# Antibody Fv changes at an acidic helical surface of HKO74_13010

The starting antibody Fv covered a largely helical patch on the nucleoid-associated protein HKO74_13010 from Pseudomonadota, where acidic side chains lay beside nonpolar ones. All structures and binding effects here were computed, and experiments might show otherwise.

Target: MKGGIGQLMKQAQQMQADMKKAQEEMASISVTGESGAGMVRITMTCQHQVQAVNIDDSLLDDDKEMLEDLITAAFNDAIRKVEKTVQEKFSGMTAGMQLPPGMKLPF

Starting design: VH: QVQLLQSGAELVRPGSSVKISCKASGYTFTDYYMHWVKQRPGQGLEWIGQIDPEKGKIHYNGNFRDKATLTADKSSSTAYMHLSSLTSEDSAVYFCARWVKDRRSLDYWGQGTLVTVSA VL: DIQMTQSPASLSVSVGETVTITCRASENLLGYVIWYQQKQGKSPQLLVYAADKLGDGVPSRFSGSGSGTQYSLKINSLQSEDFGSYYCQHAIGPPTTFGAGTKLEIK

In silico complex, binder last:
């Protein structure tokens, strides 16, 4: 087919190494998920280590079910922000590349 | 039967103040937050604030923090709103309304108090 | 603060028609949405709470729906007593916000 198959394999191996390093760097990148106009805020790393939970005092004497719903929404917001951050970090690394069979992206 | 009975209409001059009352009956006054809502002629509803009549805890809409003061008297089951430094922008109907925690809604409203600020 | 954008601002309809009024929020409301009806010269009255639950005595031709940031009030087979103004409100607070309202007029 092409005399470039060996070059393609080298590029794919270097990209896989670069992506693994970028994935390891995600442990130091944090996002903050929010709900209820910021009354609940959850900070987590892009490897999903939760670092902090902040709850506004006005929620502590209110409906427990609403507080639970807001906490859930803030977690899901944080997870969505992690996914976006990961996609943006890796999207430029794969541009214009065709992956060999069996090779996986770390996201 | 739950009823919120507000004080009567007020015709007042600019720079003065007014105190609107909202007398509750048919339920335990201290079990429910009381909310206050403004409606200018031909306009929508604007939330002013809320008060816990049991503990006296109050939250204001930031636009009303320097305009409105909410109080409650447990012994008469009456909530009050004091409006200060009145201008023509304060001419409106003002409602009190009861907040129900298990439905998270304003289920009963007062009849409204018309305040007219006229030179 | 959570913004509430209500549409349409006004609507001219005939008795027997079906109408839908929408309310869009600046963030996920988790189903914590209220609808009120206000007839001319009267106080508002509760129609719907928790996005889709009818208040006491509310006719079944009214229904609420929605999730996330978009919620609707539907009036099936409009009756002459249904004209007036309708307002949404979010139930996450304090502070809380009303929509700007929808005026429903007889055509």
């Amino acid at each position: 087919m092409k005399g470039g198959i060996g070059q393609l394999m080298k590029q794919a191996q270097q990209m896989q190494a670069d992506m693994k390093k970028a994935q390891e760097e995600m442990a130091s990148i944090s996002v903050t998920g929010e709900s209820g106009a910021g009354m609940v805020r959850i900070t987590m790393t892009c490897q999903h280590q939760v670092q902090a939970v902040n709850i506004d005092d006005s929620l502590l004497d209110d409906d427990k079910e609403m507080l639970e719903d807001l906490i859930t929404a803030a977690f899901n917001d944080a997870i969505r922000k992690v996914e976006k951050t990961v996609q943006e970090k890796f999207s430029g690394m794969t541009a214009g590349m065709q992956l060999p069979p069996g090779m996986k992206l770390p996201f | 039967q739950v009823q919120l009975l507000q004080s009567g209409a007020e015709l007042v001059r600019p720079g003065s103040s007014v105190k609107i009352s909202c007398k509750a009956s048919g339920y335990t006054f201290t079990d429910y937050y009381m909310h206050w809502v403004k409606q200018r002629p031909g306009q929508g509803l604007e939330w002013i604030g809320q008060i816990d009549p049991e503990k006296g805890k109050i939250h204001y809409n930031g636009n009303f923090r320097d305009k409105a003061t909410l109080t409650a008297d447990k012994s008469s089951s009456t909530a009050y709103m004091h409006l200060s430094s009145l201008t023509s922008e304060d001419s409106a109907v003002y409602f009190c309304a009861r907040w129900v925690k298990d439905r998270r809604s304003l289920d009963y409203w007062g009849q409204g108090t018309l305040v007219t600020v006229s030179a | 603060d959570i913004q509430m954008t209500q549409s349409p601002a006004s609507l001219s309809v005939s008795v027997g028609e079906t109408v839908t009024i929408t309310c869009r929020a600046s963030e996920n409301l988790l189903g914590y949405v209220i609808w009120y009806q206000q007839k001319q010269g009267k106080s508002p009255q509760l129609l719907v709470y928790a996005a889709d639950k009818l208040g006491d005595g509310v006719p079944s031709r009214f229904s609420g729906s929605g999730s996330g940031t978009q919620y609707s009030l539907k009036i099936n087979s409009l009756q002459s007593e249904d004209f007036g103004s309708y307002y949404c409100q979010h139930a996450i607070g304090p502070p809380t916000t009303f929509g700007a309202g929808t005026k429903l007029e007889i055509k």

Numbering runs sequentially along each chain, without an antibody numbering scheme. Binder residues are marked VH or VL, and unmarked residues belong to the target. Initially, the third VH loop faced Asp62, Asp63 and Met66, while VL covered Met66, Asp69, Leu70, Ala73 and the Gly36–Ala37 loop. Each round was compared with the parent sequence, the best design up to that point.

## Round 1: VL L30W + I92Q

VL Leu30 packed against Asp69, Leu70 and Ala73, and VL Ile92 against Leu70. Replacing both was predicted to destabilize the complex severely, and no reliable binding arrangement emerged. The bulky indole may have crowded the helix, or the polar glutamine may have suited Leu70 poorly.

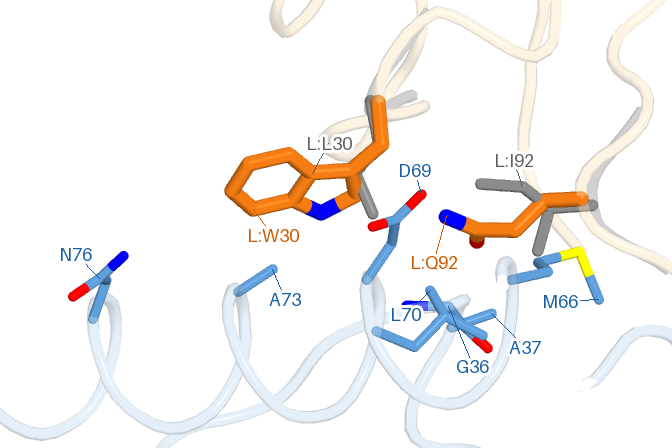
VL L30W + I92Q laid onto the parent pose near Asp69, Leu70 and Ala73, with old side chains gray, new ones orange and target residues blue. These views use one predicted model apiece and draw its polar contacts as dashes; only those that persist from model to model count as bonds in the text.

## Round 2: VH R104L + VL L30I + VL Y32N

Alongside VL Leu30, this round changed VH Arg104, which formed a salt bridge with Asp62, and VL Tyr32, which hydrogen-bonded to Asp69 and the Met66 backbone. Both also packed against Met66. Predicted affinity fell sharply, and the model could not place the binder confidently. Losing the positive charge, the aromatic ring or both could have been responsible.

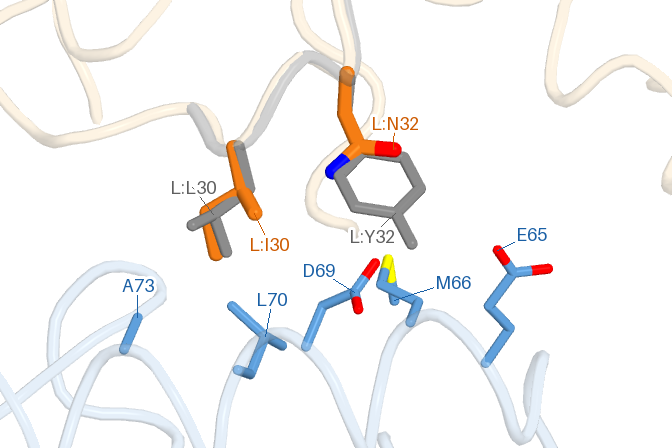
VL L30I + Y32N laid onto the parent pose near Met66, Asp69 and Leu70.

## Round 3: VL L30H + Y32F + P94K

VL Leu30 and VL Tyr32 both lay against Asp69, while VL Pro94 grazed Met39. The combination was predicted to be highly damaging and gave no dependable pose. Phenylalanine lacks the hydroxyl for tyrosine's hydrogen bonds, although the added polarity at the other positions may also have mattered.

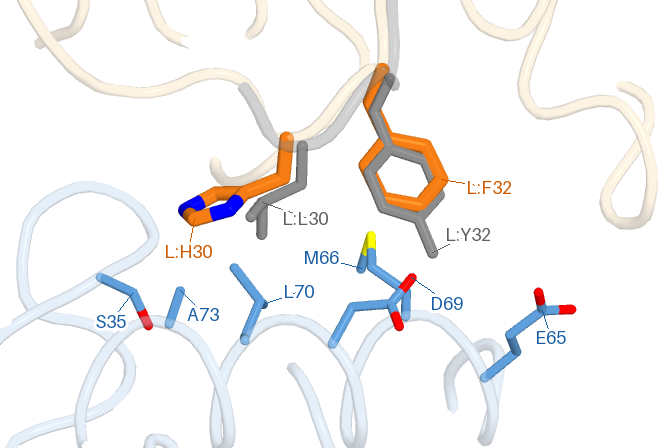
VL L30H + Y32F laid onto the parent pose beside Met66, Asp69 and Ala73.

## Round 4: VH K101R + VL L30D + VL G93L

VH Lys101 rested against Asp62 and Asp63, VL Leu30 sat on the helix, and VL Gly93 brushed Met39 and Asp62. Predicted affinity dropped steeply, leaving the binding geometry unresolved. Plausible causes included a carboxylate placed beside Asp69 and added bulk at the glycine.

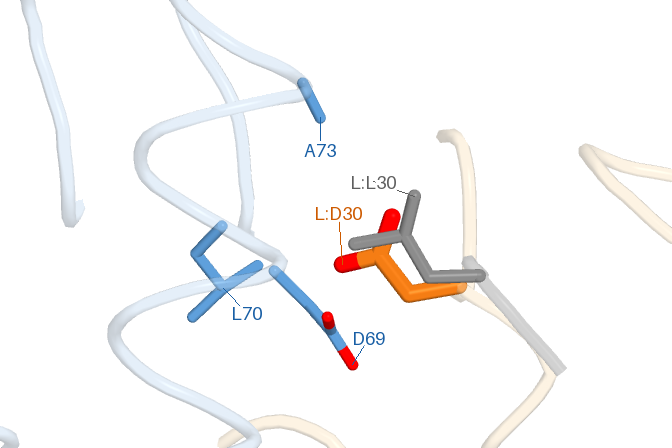
VL L30D laid onto the parent pose near Asp69, Leu70 and Ala73.

## Round 5: VH H59E + VH R104K + VL L30I

VH His59 lightly touched Ser58, VH Arg104 paired with Asp62, and VL Leu30 covered the helix. These changes were predicted to be tolerated, with no clear gain, and were not kept. VH Lys104 formed salt bridges with Asp63 and Glu65 and still met Met66. VL Ile30 retained the leucine's contacts, and VH Glu59 remained marginal. Conserving charge at VH 104 and nonpolar bulk at VL 30 probably preserved the interface.

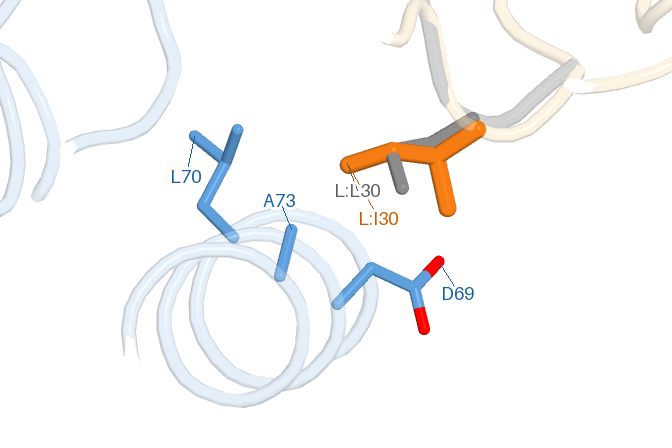
VL L30I beside Asp69, Leu70 and Ala73.

## Round 6: VH Y33N + VL I92L

VH Tyr33 had no persistent target contact, and VL Ile92 packed against Leu70. The pair was predicted to stabilize the complex and became the parent sequence.

VL Leu92 stayed on Leu70 and VH Asn33 made no lasting contact, but the binder shifted. VH Lys57 gained hydrogen bonds to the Ser58 and Leu60 backbones, and VH His59 gained one to Asp62. VH Lys101 and VH Arg104 left Asp62, the arginine now pairing with Asp69, while VL Leu30 lost Leu70. The new hydrogen bonds may have helped, but neither change could be credited alone.

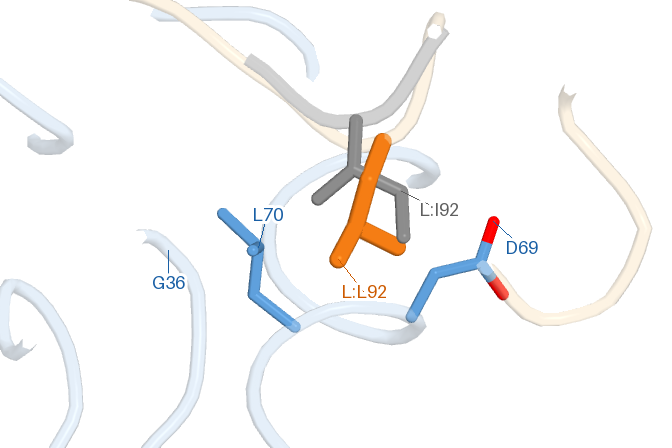
VL I92L near Gly36, Asp69 and Leu70, with the old binder laid onto the new pose.

## Round 7: VH K55G + R104T

VH Lys55 skimmed Asp61, while VH Arg104 engaged Asp69 and Met66. Replacing them was predicted to be very damaging, and no trustworthy pose remained. Removing positive charges that faced acidic residues was the likely cost.

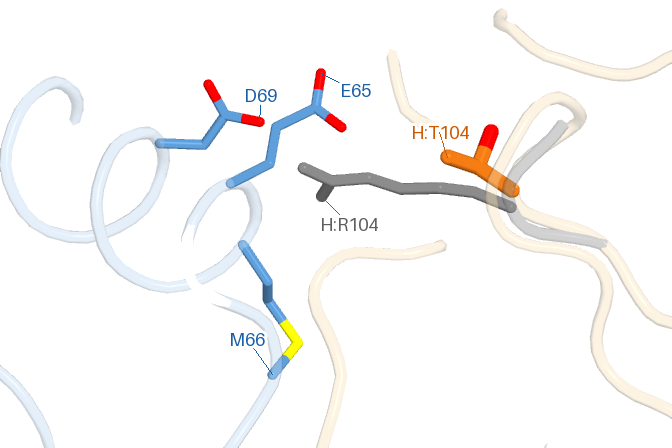
VH R104T laid onto the parent pose near Glu65, Met66 and Asp69.

## Round 8: VL D52S

VL Asp52, in the second VL loop, had no sustained contact with the target. With serine there, predicted affinity fell. The serine also stayed clear, yet the binder moved and lost the hydrogen bonds from VH Lys57 and VH His59. VH Lys55 and VH Lys101 instead reached Asp61, and VH Arg104 returned to Asp62. These exchanges did not clearly explain the decline.

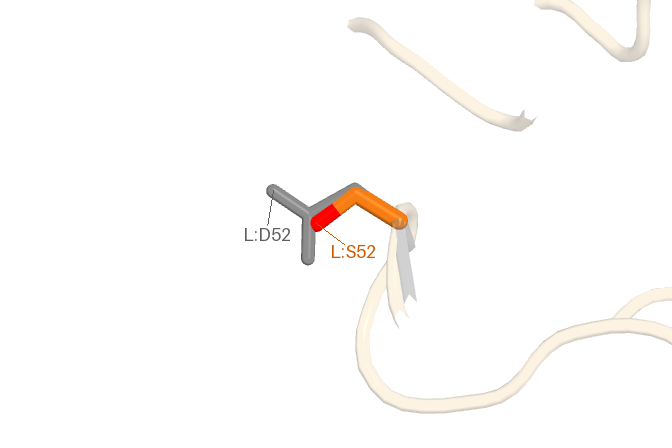
VL D52S with the old binder laid onto the new pose and no target residue close enough to draw.

## Round 9: VH K101N + VL L30N + VL G93Y

VH Lys101 formed a salt bridge with Asp63, VL Leu30 contacted Asp69, Thr72 and Ala73, and VL Gly93 just reached Met66. Together, the changes were predicted to destabilize the complex greatly, with no convincing placement of the binder. Lost charge, lost nonpolar packing and crowding by tyrosine were all possible causes.

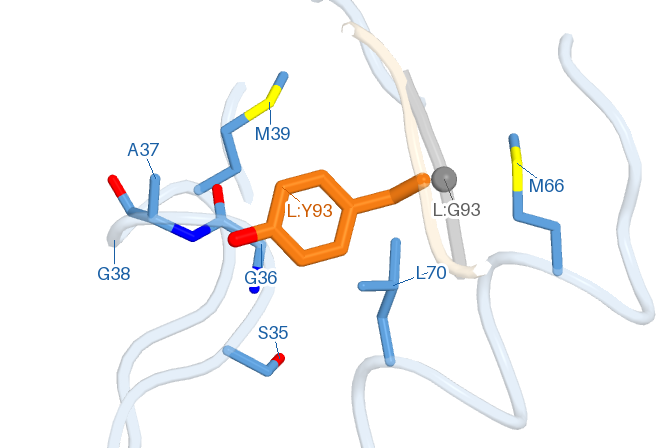
VL G93Y laid onto the parent pose near Gly36, Met39, Met66 and Leu70.

## Round 10: VL P95V

VL Pro95 made only glancing contact with Met39. Valine left predicted affinity essentially unchanged, and the parent sequence was retained. The valine had no steady partner. A shift in pose traded the VH Lys57 and VH His59 hydrogen bonds for VH Arg104 pairing with Asp62, VL Glu27 packing against Ala37 and VL Leu30 against Leu70. Gains and losses apparently balanced.

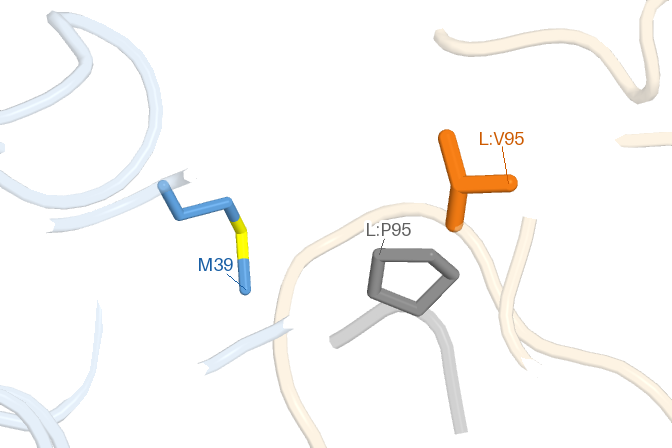
VL P95V near Met39.

## Round 11: VH R104L

VH Arg104 lay across Met66 and formed a salt bridge with Asp69. This single change was predicted to be severely damaging, and the model found no reliable pose. Leucine offers nonpolar packing but cannot pair with carboxylates. Given the earlier tolerance of lysine, a long, positive side chain appeared to be the requirement.

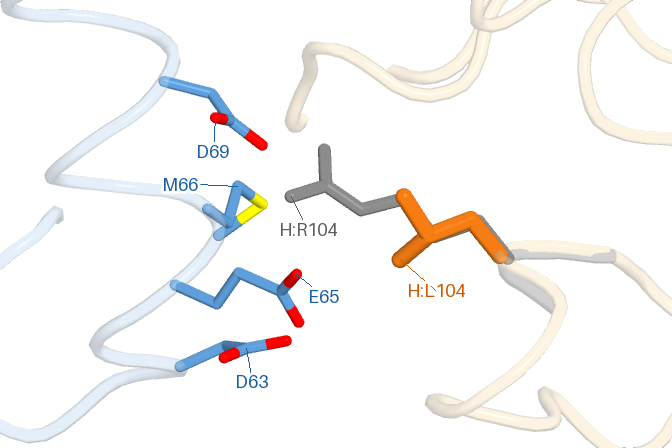
VH R104L laid onto the parent pose among Asp63, Glu65, Met66 and Asp69.

## Round 12: VH D52N + VH D102G + VL P95V

Neither VH Asp52 nor VH Asp102 contacted the target consistently, and VL Pro95 grazed Met39. Predicted affinity rose, and all three changes were carried forward.

Of the new residues, only VH Gly102 touched the target, lightly at Asp63. The pose shifted, sacrificing the VH Lys57 and VH His59 hydrogen bonds. VH Lys101 regained Asp62, while VH Arg104 paired with Asp62 and packed against Asp63. Since VL P95V alone had been neutral, removing the VH carboxylates may have helped by easing repulsion from the acidic patch.

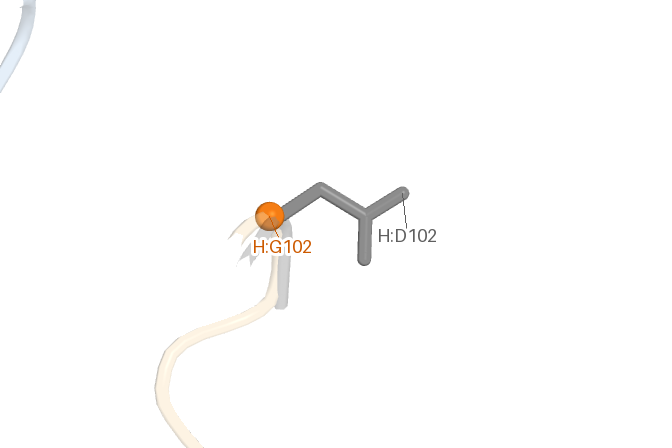
VH D102G with the old binder laid onto the new pose and no target residue within drawing range.

## Round 13: VH H59S + VL L30V + VL P94L

VH His59 and VL Pro94 both packed against Ser58, and VL Leu30 against Asp69, Leu70 and Ala73. A large fall in predicted affinity followed. VH Ser59 lost steady target contact and VL Val30 lost Asp69, although VL Leu94 still met Ser58. The shorter side chains probably covered the surface less well, but their effects were not separated.

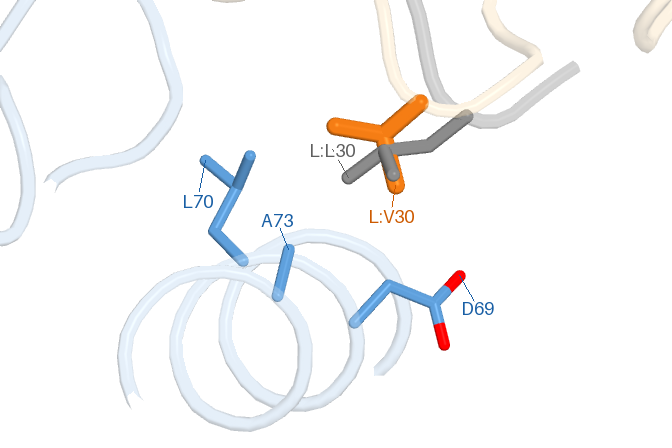
VL L30V beside Asp69, Leu70 and Ala73.

## Round 14: VH S105K

VH Ser105, in the third VH loop, had no regular target partner. Lysine was predicted to be advantageous and entered the parent sequence. It made no steady contact either, but the VH Gly102 backbone gained a hydrogen bond to Asp63. VH Lys101 lost its packing against Asp62 and Asp63, as did VH Arg104 against Asp63. Longer-range attraction to the acidic surface or an adjusted loop could account for the gain.

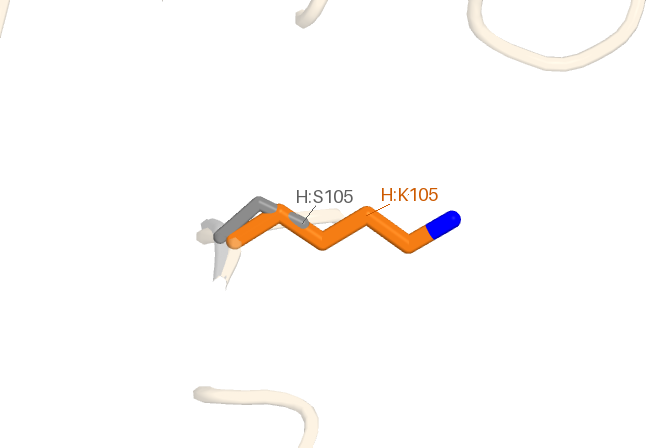
VH S105K, with no target residue near enough to be shown.

## Round 15: VL L92I

VL Leu92 packed against Met66 and Leu70. Restoring isoleucine was predicted to be tolerated without benefit, so leucine stayed. Isoleucine kept only the Leu70 contact, suggesting that covering Leu70 mattered more than the side chain's branching.

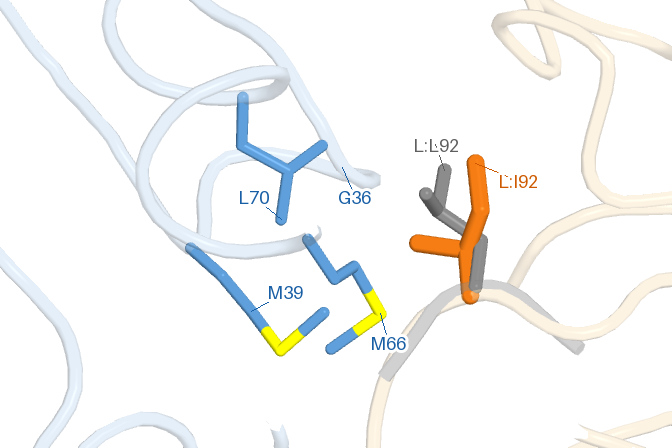
VL L92I near Met39, Met66 and Leu70.

## The final design and what the target favored

The best design came from round 14 and carried VH Y33N + D52N + D102G + S105K and VL I92L + P95V. Its predicted affinity was far above that of the starting design, with moderate confidence in the modelled interface.

Final design: VH: QVQLLQSGAELVRPGSSVKISCKASGYTFTDYNMHWVKQRPGQGLEWIGQINPEKGKIHYNGNFRDKATLTADKSSSTAYMHLSSLTSEDSAVYFCARWVKGRRKLDYWGQGTLVTVSA VL: DIQMTQSPASLSVSVGETVTITCRASENLLGYVIWYQQKQGKSPQLLVYAADKLGDGVPSRFSGSGSGTQYSLKINSLQSEDFGSYYCQHALGPVTTFGAGTKLEIK

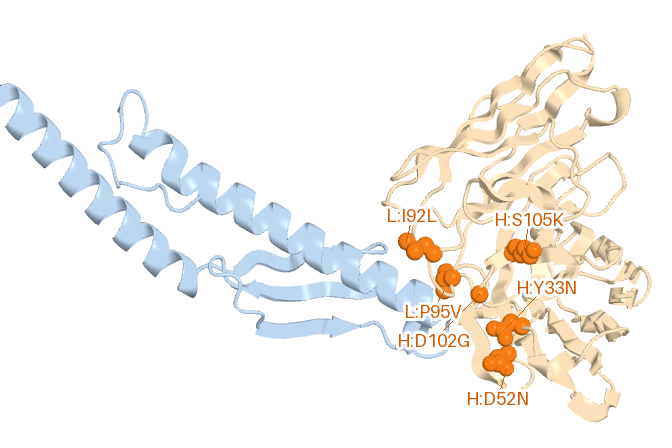
The final complex, with the target pale blue, the binder pale orange and side chains differing from the start as orange spheres.

The predictions favored a long, positive side chain at VH 104, where arginine finally paired with Asp62 and Asp63 and packed against Met66. On the helix, they favored leucine or isoleucine at VL 30 and VL 92, both reaching Leu70. VL Tyr32 combined packing against Met66 with a hydrogen bond to Asp69. Around this core, VH Gly102 bonded to Asp63 through its backbone, VH His59 and VL Pro94 covered Ser58, and VL Glu27 met Ala37.

A more positive VH near the acidic patch also appeared favorable, although removing the charge of VL Asp52 was predicted to be damaging. The clearest change to avoid was an uncharged residue at VH 104. The predictions also disfavored polar, bulky or shorter residues at VL 30, replacement of VL Tyr32 and large side chains at VL 93, though these were tested only in combinations.